The target is an HTH cro/C1-type domain-containing protein from Eubacteriales.

Target sequence: MNDKIFGEYLRSLRKSQNPPMTQEQLAKAIGRSKMTVSQFEKGKNAPPQGELLEKIISTLTLTTEQENRLRFLSSESRRTVPCDIEDYFFENPSICKAIRAAQASSANDAFWNELSGRLKKNNDQED

Starting antibody Fv, numbered sequentially along each chain: VH: DVQLKQSGPGLVQPSQSLSITCTVSGFSQTDYSDHWVRQSPGKGLEWLGVIDSDGSTDYNAAFISRLTISKDNSKSQVFFKMNSLQANDTGIYYCGREEDDDFLAYWGQGTSVTVSS VL: DIQMTQTTSSLSASLGDRVTISCRASQDIDGDVNWYQQKPDGTVKLLIYYTNKLQSGVPSRFSGSGSGTDYSLTISNLEQEDIATYFCQQYYDYPLTFGGGTKLEIK

Structure prediction before any mutation:
């Protein structure tokens, strides 16, 4: 189940901190019980989302890739939009038009990777 | 070195209460959870409950009506109290300190408890 | 409650032997198994956590394996100090539960 995949990744990220972070330390930092952290990591509860997920992310020292993977795994398990882009998604209705057009042309992951790469190049050139 | 030292009575009368204190030394921090486990001839090892560093508790449902776990972090002590002891409560009672992930990395020496009629 | 079963209650072996102690869970516990050593004097130590991770200070002749419902502790090159009772414990769900123990004796 996707809940288990999220939980295993969260446990690995927590243990990879320097120094390694215990369940108790993470729980204290996010205002929850150790039991709650244990249940997320074991896939017993649906993954955290919204403000709680962002507090977990800000507590850990993560790369952007790691942060985005946590958000994706939580959203995938719940079949929702990742919380960090939720406002952007709903504030910009034309996003759905673009996605529907891409779907209609059978755009695959390679298309989206190429597009994101182009957007990154534009941002790097616009310092 | 880490040590968990237990104190408490060895002989208890039926229907009386058992109190055990677990004193932890050799640690420089208080961010730990502590568990209680007993060992009896009839039921082997049984988990009784846990107390987190903030004082939150979770108890085995079989014992929740008569068990209280508490702690004093300033003294590095964890307290166990169980009421209404009967003969089948005879056994060895251990405190255990969790390092992470609900496993007991450090154990006390055990308190042998006999409930005599 | 998750039941942990150690069907072998006692085991005899010679110094230098390799022994394997088995533990079965009543459901899939996804590797959330610890192994403890209880010496004859009642002293308990953690040996192995999360199926196969060696606790600090534990000799490398101890190892763990398994998945799903079936787990085992292996002791290679058995030594006199290994006389003890060995318990598995699941930490997948509360209440935490233990196997019945396997008492190891050396001939």
């Amino acid at each position: 189940m996707n809940d288990k995949i999220f939980g295993e990744y969260l446990r690995s990220l927590r243990k990879s901190q320097n120094p390694p972070m215990t369940q108790e330390q993470l729980a204290k930092a996010i205002g929850r019980s150790k039991m709650t952290v244990s249940q997320f990591e074991k896939g017993k509860n649906a993954p955290p989302q919204g403000e709680l997920l962002e507090k977990i992310i800000s507590t850990l020292t993560l790369t952007t890739e790691q942060e985005n993977r946590l958000r994706f795994l939580s959203s995938e398990s719940r079949r929702t939009v990742p919380c960090d882009i939720e406002d952007y998604f709903f504030e910009n209705p034309s996003i759905c038009k673009a996605i529907r057009a891409a779907q209609a042309s059978s755009a695959n992951d390679a298309f989206w990777n190429e597009l994101s790469g182009r957007l990154k190049k534009n941002n790097d050139q616009e310092d | 070195d880490v040590q968990l030292k237990q104190s408490g009575p060895g002989l208890v009368q039926p229907s009386q209460s058992l109190s055990i204190t677990c004193t932890v030394s050799g640690f420089s921090q208080t961010d730990y959870s502590d568990h209680w486990v007993r060992q009896s001839p009839g039921k082997g090892l049984e988990w009784l409950g846990v107390i987190d560093s903030d004082g939150s508790t979770d108890y085995n449902a079989a014992f929740i009506s008569r068990l209280t776990i508490s702690k004093d972090n300033s003294k590095s002590q964890v307290f166990f109290k169980m009421n209404s002891l009967q003969a089948n409560d005879t056994g060895i009672y251990y405190c255990g300190r969790e390092e992470d992930d609900d496993f007991l990395a450090y154990w006390g020496q055990g308190t042998s408890v006999t409930v005599s009629s | 409650d998750i039941q942990m079963t150690q069907t072998t209650s006692s085991l005899s072996a010679s110094l230098g032997d390799r022994v394997t102690i088995s533990c079965r869970a009543s459901q899939d516990i996804d590797g959330d198994v610890n192994w403890y050593q209880q010496k004859p004097d009642g002293t308990v130590k953690l040996l192995i956590y999360y199926t196969n991770k060696l606790q600090s200070g534990v000799p490398s002749r101890f190892s763990g394996s398994g998945s799903g419902t079936d787990y085992s502790l292996t002791i290679s090159n058995l030594e006199q100090e290994d006389i003890a009772t060995y318990f598995c414990q699941q930490y997948y769900d509360y209440p935490l539960t233990f196997g019945g123990g396997t008492k190891l004796e050396i001939k």

All structures and changes in binding here are computed predictions, not measurements.

The first mutant is heavy-chain D52Y, in CDR-H2. Asp52 rests against target Lys34, close to the like charge of target Glu24. The predicted outcome, compared with the starting design, is a loss. The mutant cannot be placed reliably on the target, so its contacts offer no explanation, and the starting design remains the running best.

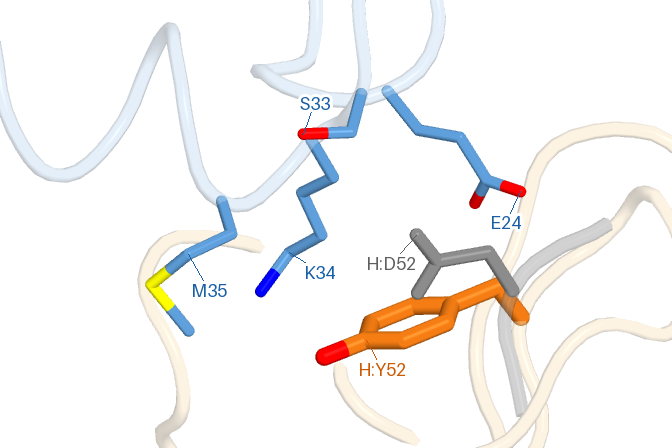
Heavy-chain D52Y with target Glu24, Ser33, Lys34 and Met35, showing the old side chain in gray, the new one in orange and target residues in blue. The close-ups each come from a single predicted structure, whose polar contacts are dashed; the discussion ignores those that don't recur across predictions.

Light-chain D30A, in CDR-L1, removes an aspartate that forms a salt bridge with target Lys4 but also lies near target Glu8. Swapping it in is expected to leave an equally good binder, so it is not kept. Ala30 only grazes Glu8, and light-chain Tyr92 loses its contact with target Lys44. Giving up an attraction and a repulsion together may roughly cancel.

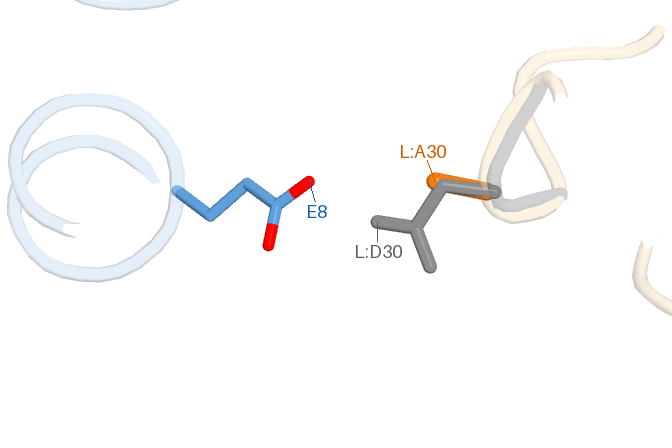
Light-chain D30A with target Glu8, the old binder overlaid on the new pose.

Heavy-chain D52E/D58E lengthens two CDR-H2 acids: Asp52, beside target Lys34 and Glu24, and Asp58, which lies against target Met35. The computed verdict is inconsequential, and both aspartates stay. Glu52 still touches Lys34 and hydrogen-bonds to its backbone, and heavy-chain Ser33 adds a backbone hydrogen bond to Glu24, but Glu58 finds no lasting partner. These changes may offset one another.

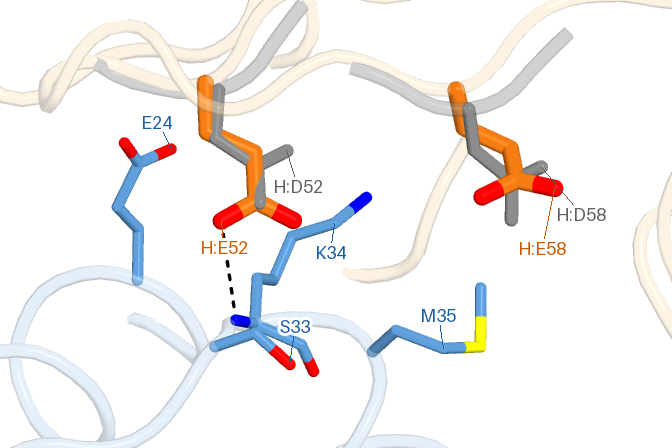
Heavy-chain D52E/D58E with target Glu24, Ser33, Lys34 and Met35.

Heavy-chain S33Y puts an aromatic ring in CDR-H1, where Ser33 hydrogen-bonds to target Glu24. Against the running best, the modelled result is a loss, and serine stays. No dependable binding pose emerges. The ring may be too large for the site, but there are no contacts to confirm this.

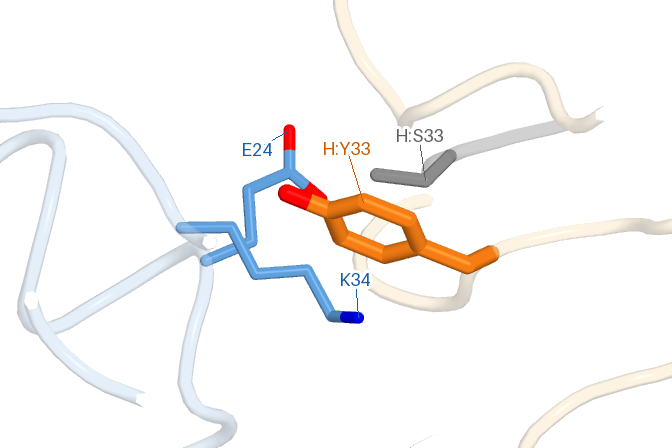
Heavy-chain S33Y with target Glu24 and Lys34.

Light-chain D32W replaces a CDR-L1 aspartate that forms salt bridges with Arg11 and Lys42, both in helical parts of the target. The swap is predicted to make a stronger binder, and this mutant becomes the running best. Trp32 lies against the same two residues. Arginine and lysine carry their charges on long hydrocarbon stems, so a broad indole ring may serve them better than a small acid, offering nonpolar contact and possibly cation–π attraction.

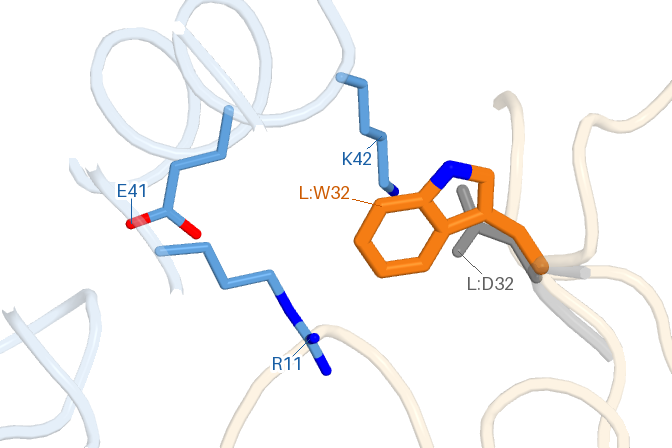
Light-chain D32W with target Arg11, Glu41 and Lys42.

The next mutant is heavy-chain D100E/light-chain Y91Q. In CDR-H3, Asp100 pairs with target Arg14 and Lys15, touches target Thr22 and hydrogen-bonds to the backbone of target Gln23. In CDR-L3, Tyr91 makes a backbone hydrogen bond to target Lys42. The predicted verdict is detrimental, and the pair is dropped. Gln91 preserves its backbone bond, while Glu100 keeps the salt bridges and Thr22 but lets go of Gln23. The longer acid may fit less precisely, though neither mutation is tested alone.

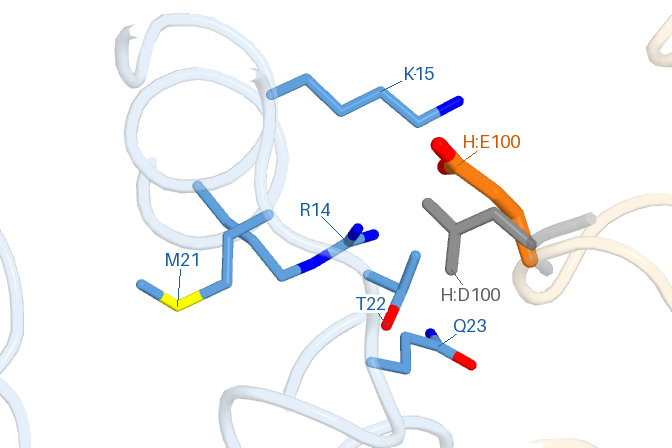
Heavy-chain D100E with target Arg14, Lys15, Met21, Thr22 and Gln23.

Light-chain Y91V puts a small, branched side chain in place of Tyr91, whose contact is that backbone bond to target Lys42. Relative to the running best, the computed outcome is a gain, and Y91V is carried forward with D32W. Val91 keeps the bond, while light-chain Tyr92 now settles against Lys42 and heavy-chain Glu98 against target Lys34. Since valine adds no contact itself, the benefit is probably indirect, perhaps from letting nearby loops sit closer to the target.

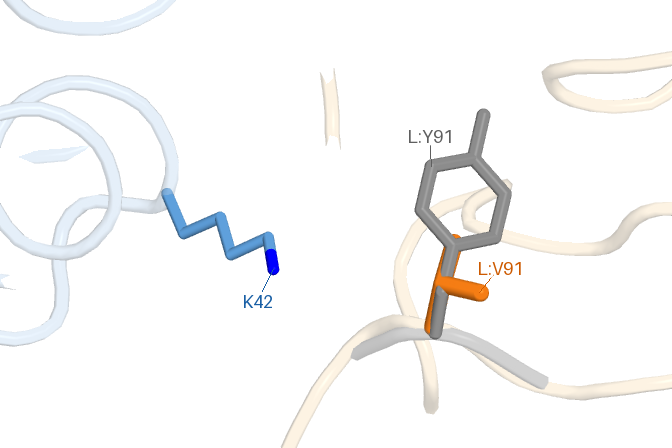
Light-chain Y91V with target Lys42.

Light-chain Y92F removes the hydroxyl from the neighboring CDR-L3 residue. Tyr92 lies against target Lys42 and Lys44 and makes a backbone hydrogen bond to the latter. With this swap the antibody is expected to bind about equally well, so tyrosine stays. Phe92 reproduces all these contacts, suggesting that the ring and backbone do the work.

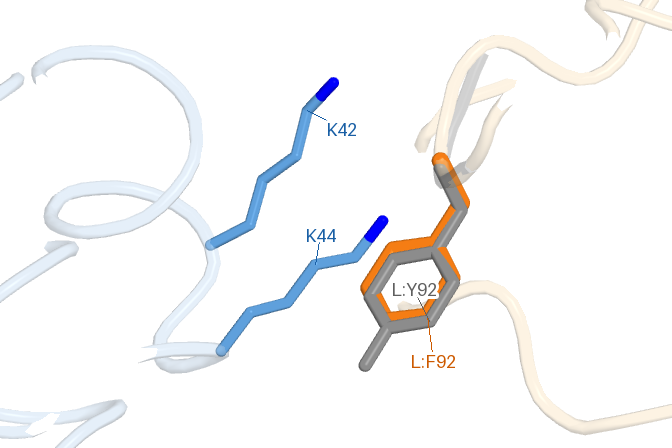
Light-chain Y92F with target Lys42 and Lys44.

Light-chain W32D restores the starting aspartate where Trp32 rests on target Arg11 and Lys42. The modelled verdict is strongly detrimental, and tryptophan is retained. Asp32 forms a salt bridge with Arg11 only. Heavy-chain Asp101 loses its own bridge to Arg11, and light-chain Tyr92 loses both its contact with Lys42 and its backbone bond to target Lys44. The indole appears to support a network extending beyond the residues it touches.

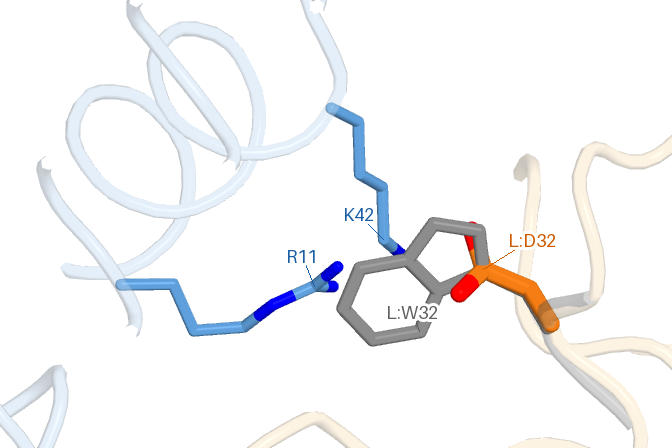
Light-chain W32D with target Arg11 and Lys42.

Light-chain D30S/Y92F alters CDR-L1 and CDR-L3 together. Asp30 pairs with target Lys4 near target Glu8, while Tyr92 contacts target Lys42 and Lys44. Set against the running best, the predicted outcome is a gain, and both mutations are kept. Ser30 just brushes Lys4, Phe92 keeps tyrosine's contacts and adds a backbone hydrogen bond to Lys42, and heavy-chain Glu98 no longer presses against target Lys34. Less repulsion from Glu8 and the added bond may act together. Y92F alone changed little, as did removing the acid with D30A in an earlier background, so neither mutation can take sole credit.

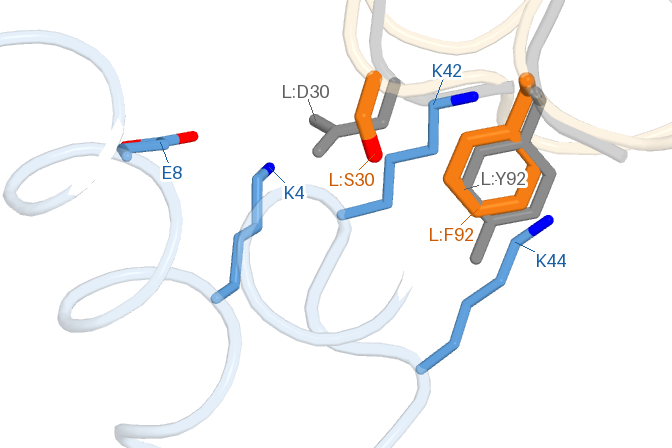
Light-chain D30S/Y92F with target Lys4, Glu8, Lys42 and Lys44.

Light-chain W32N substitutes a small, neutral amide for the ring that spans target Arg11 and Lys42. The exchange is predicted to leave a weaker binder and is not adopted. Asn32 hydrogen-bonds to Arg11 and still touches Lys42. With both aspartate and asparagine falling short of tryptophan, broad aromatic contact seems more valuable here than a polar bond.

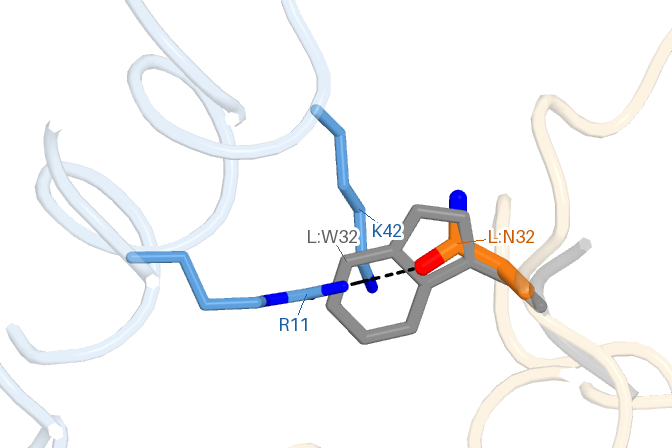
Light-chain W32N with target Arg11 and Lys42.

Light-chain S30A takes the hydroxyl off a serine that has only a glancing contact with target Lys4. The computed verdict is inconsequential, so Ser30 stays. Ala30 has no persistent contact with the target, which suggests that the hydroxyl contributes little directly.

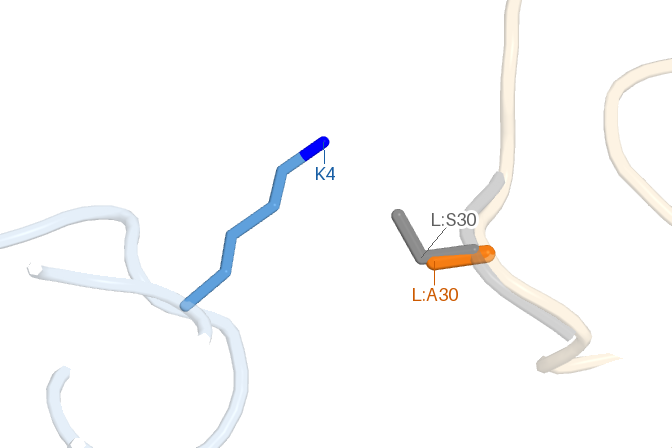
Light-chain S30A with target Lys4.

Light-chain D93K reverses a charge in CDR-L3, where Asp93 lies against Lys44 in a target loop and forms a salt bridge with it. Compared with the running best, the predicted outcome is a large loss, and aspartate stays. The antibody adopts a different pose, in which Lys93 scarcely reaches target Arg11. Turning an attraction to Lys44 into a repulsion probably makes the earlier arrangement unfavorable.

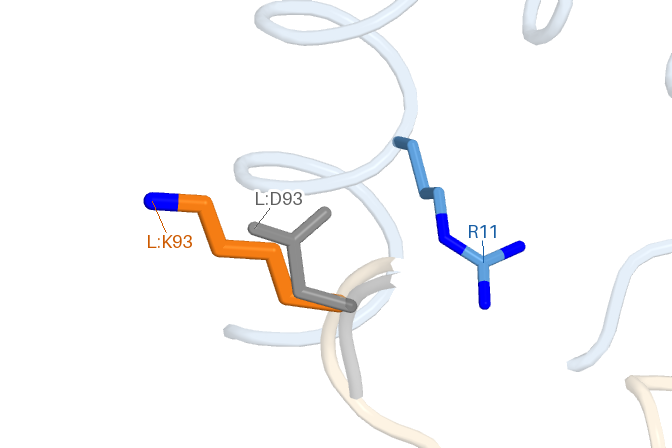
Light-chain D93K with target Arg11, the old binder overlaid on the new pose.

Heavy-chain S33T adds a methyl group to Ser33, which in the running best hydrogen-bonds to target Glu24 and Lys34. Swapping it in is expected to weaken binding, and serine is retained. Thr33 keeps the bond to Glu24 but merely rests against Lys34, and heavy-chain Asp52 loses the salt bridge it had by now formed with that lysine. The methyl may nudge Lys34 away from its polar partners. A tight site would also fit the loss predicted for tyrosine.

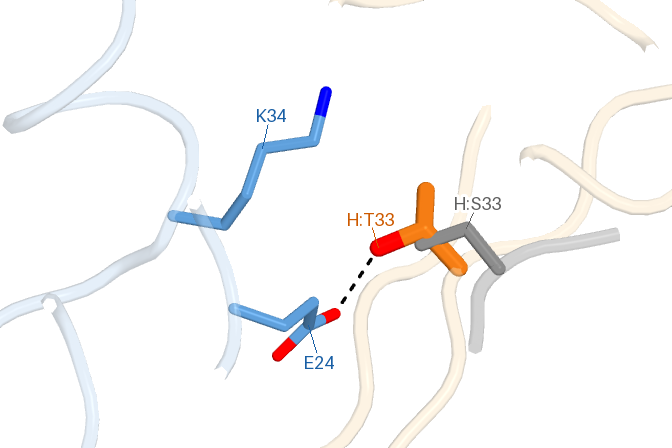
Heavy-chain S33T with target Glu24 and Lys34.

The overall best design carries light-chain D30S/D32W/Y91V/Y92F with an unchanged heavy chain. It is predicted to bind far better than the starting design, with moderate confidence in the modelled interface.

Final sequence: VH: DVQLKQSGPGLVQPSQSLSITCTVSGFSQTDYSDHWVRQSPGKGLEWLGVIDSDGSTDYNAAFISRLTISKDNSKSQVFFKMNSLQANDTGIYYCGREEDDDFLAYWGQGTSVTVSS VL: DIQMTQTTSSLSASLGDRVTISCRASQDISGWVNWYQQKPDGTVKLLIYYTNKLQSGVPSRFSGSGSGTDYSLTISNLEQEDIATYFCQQVFDYPLTFGGGTKLEIK

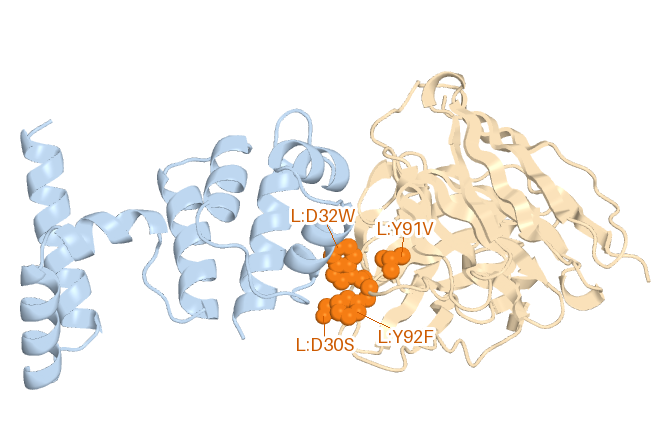
The whole final complex, with the target in pale blue, the binder in pale orange and the side chains that differ from the start as orange spheres.

The predictions favor a binder that meets this lysine- and arginine-rich surface with well-placed acids and aromatic rings. Heavy-chain Asp100 and Asp101 engage target Arg14, Lys15 and Gln23, while heavy-chain Asp52, Glu98 and Asp102 surround target Lys34. Heavy-chain Asp31 pairs with target Lys28, and light-chain Asp93 with target Lys44. Several of these acids were never mutated, so their importance rests on modelled contacts alone. Heavy-chain position 33 does best with a small serine that can bond to both target Glu24 and Lys34.

On the light chain, the predictions favor tryptophan at 32 against target Arg11 and Lys42, compact valine at 91, and a small, neutral residue at 30 together with phenylalanine at 92, whose ring meets target Lys42 and Lys44. They disfavor small polar replacements at light-chain 32, a positive charge at light-chain 93, extra bulk at heavy-chain 33, tyrosine at heavy-chain 52, and the combination heavy-chain D100E/light-chain Y91Q.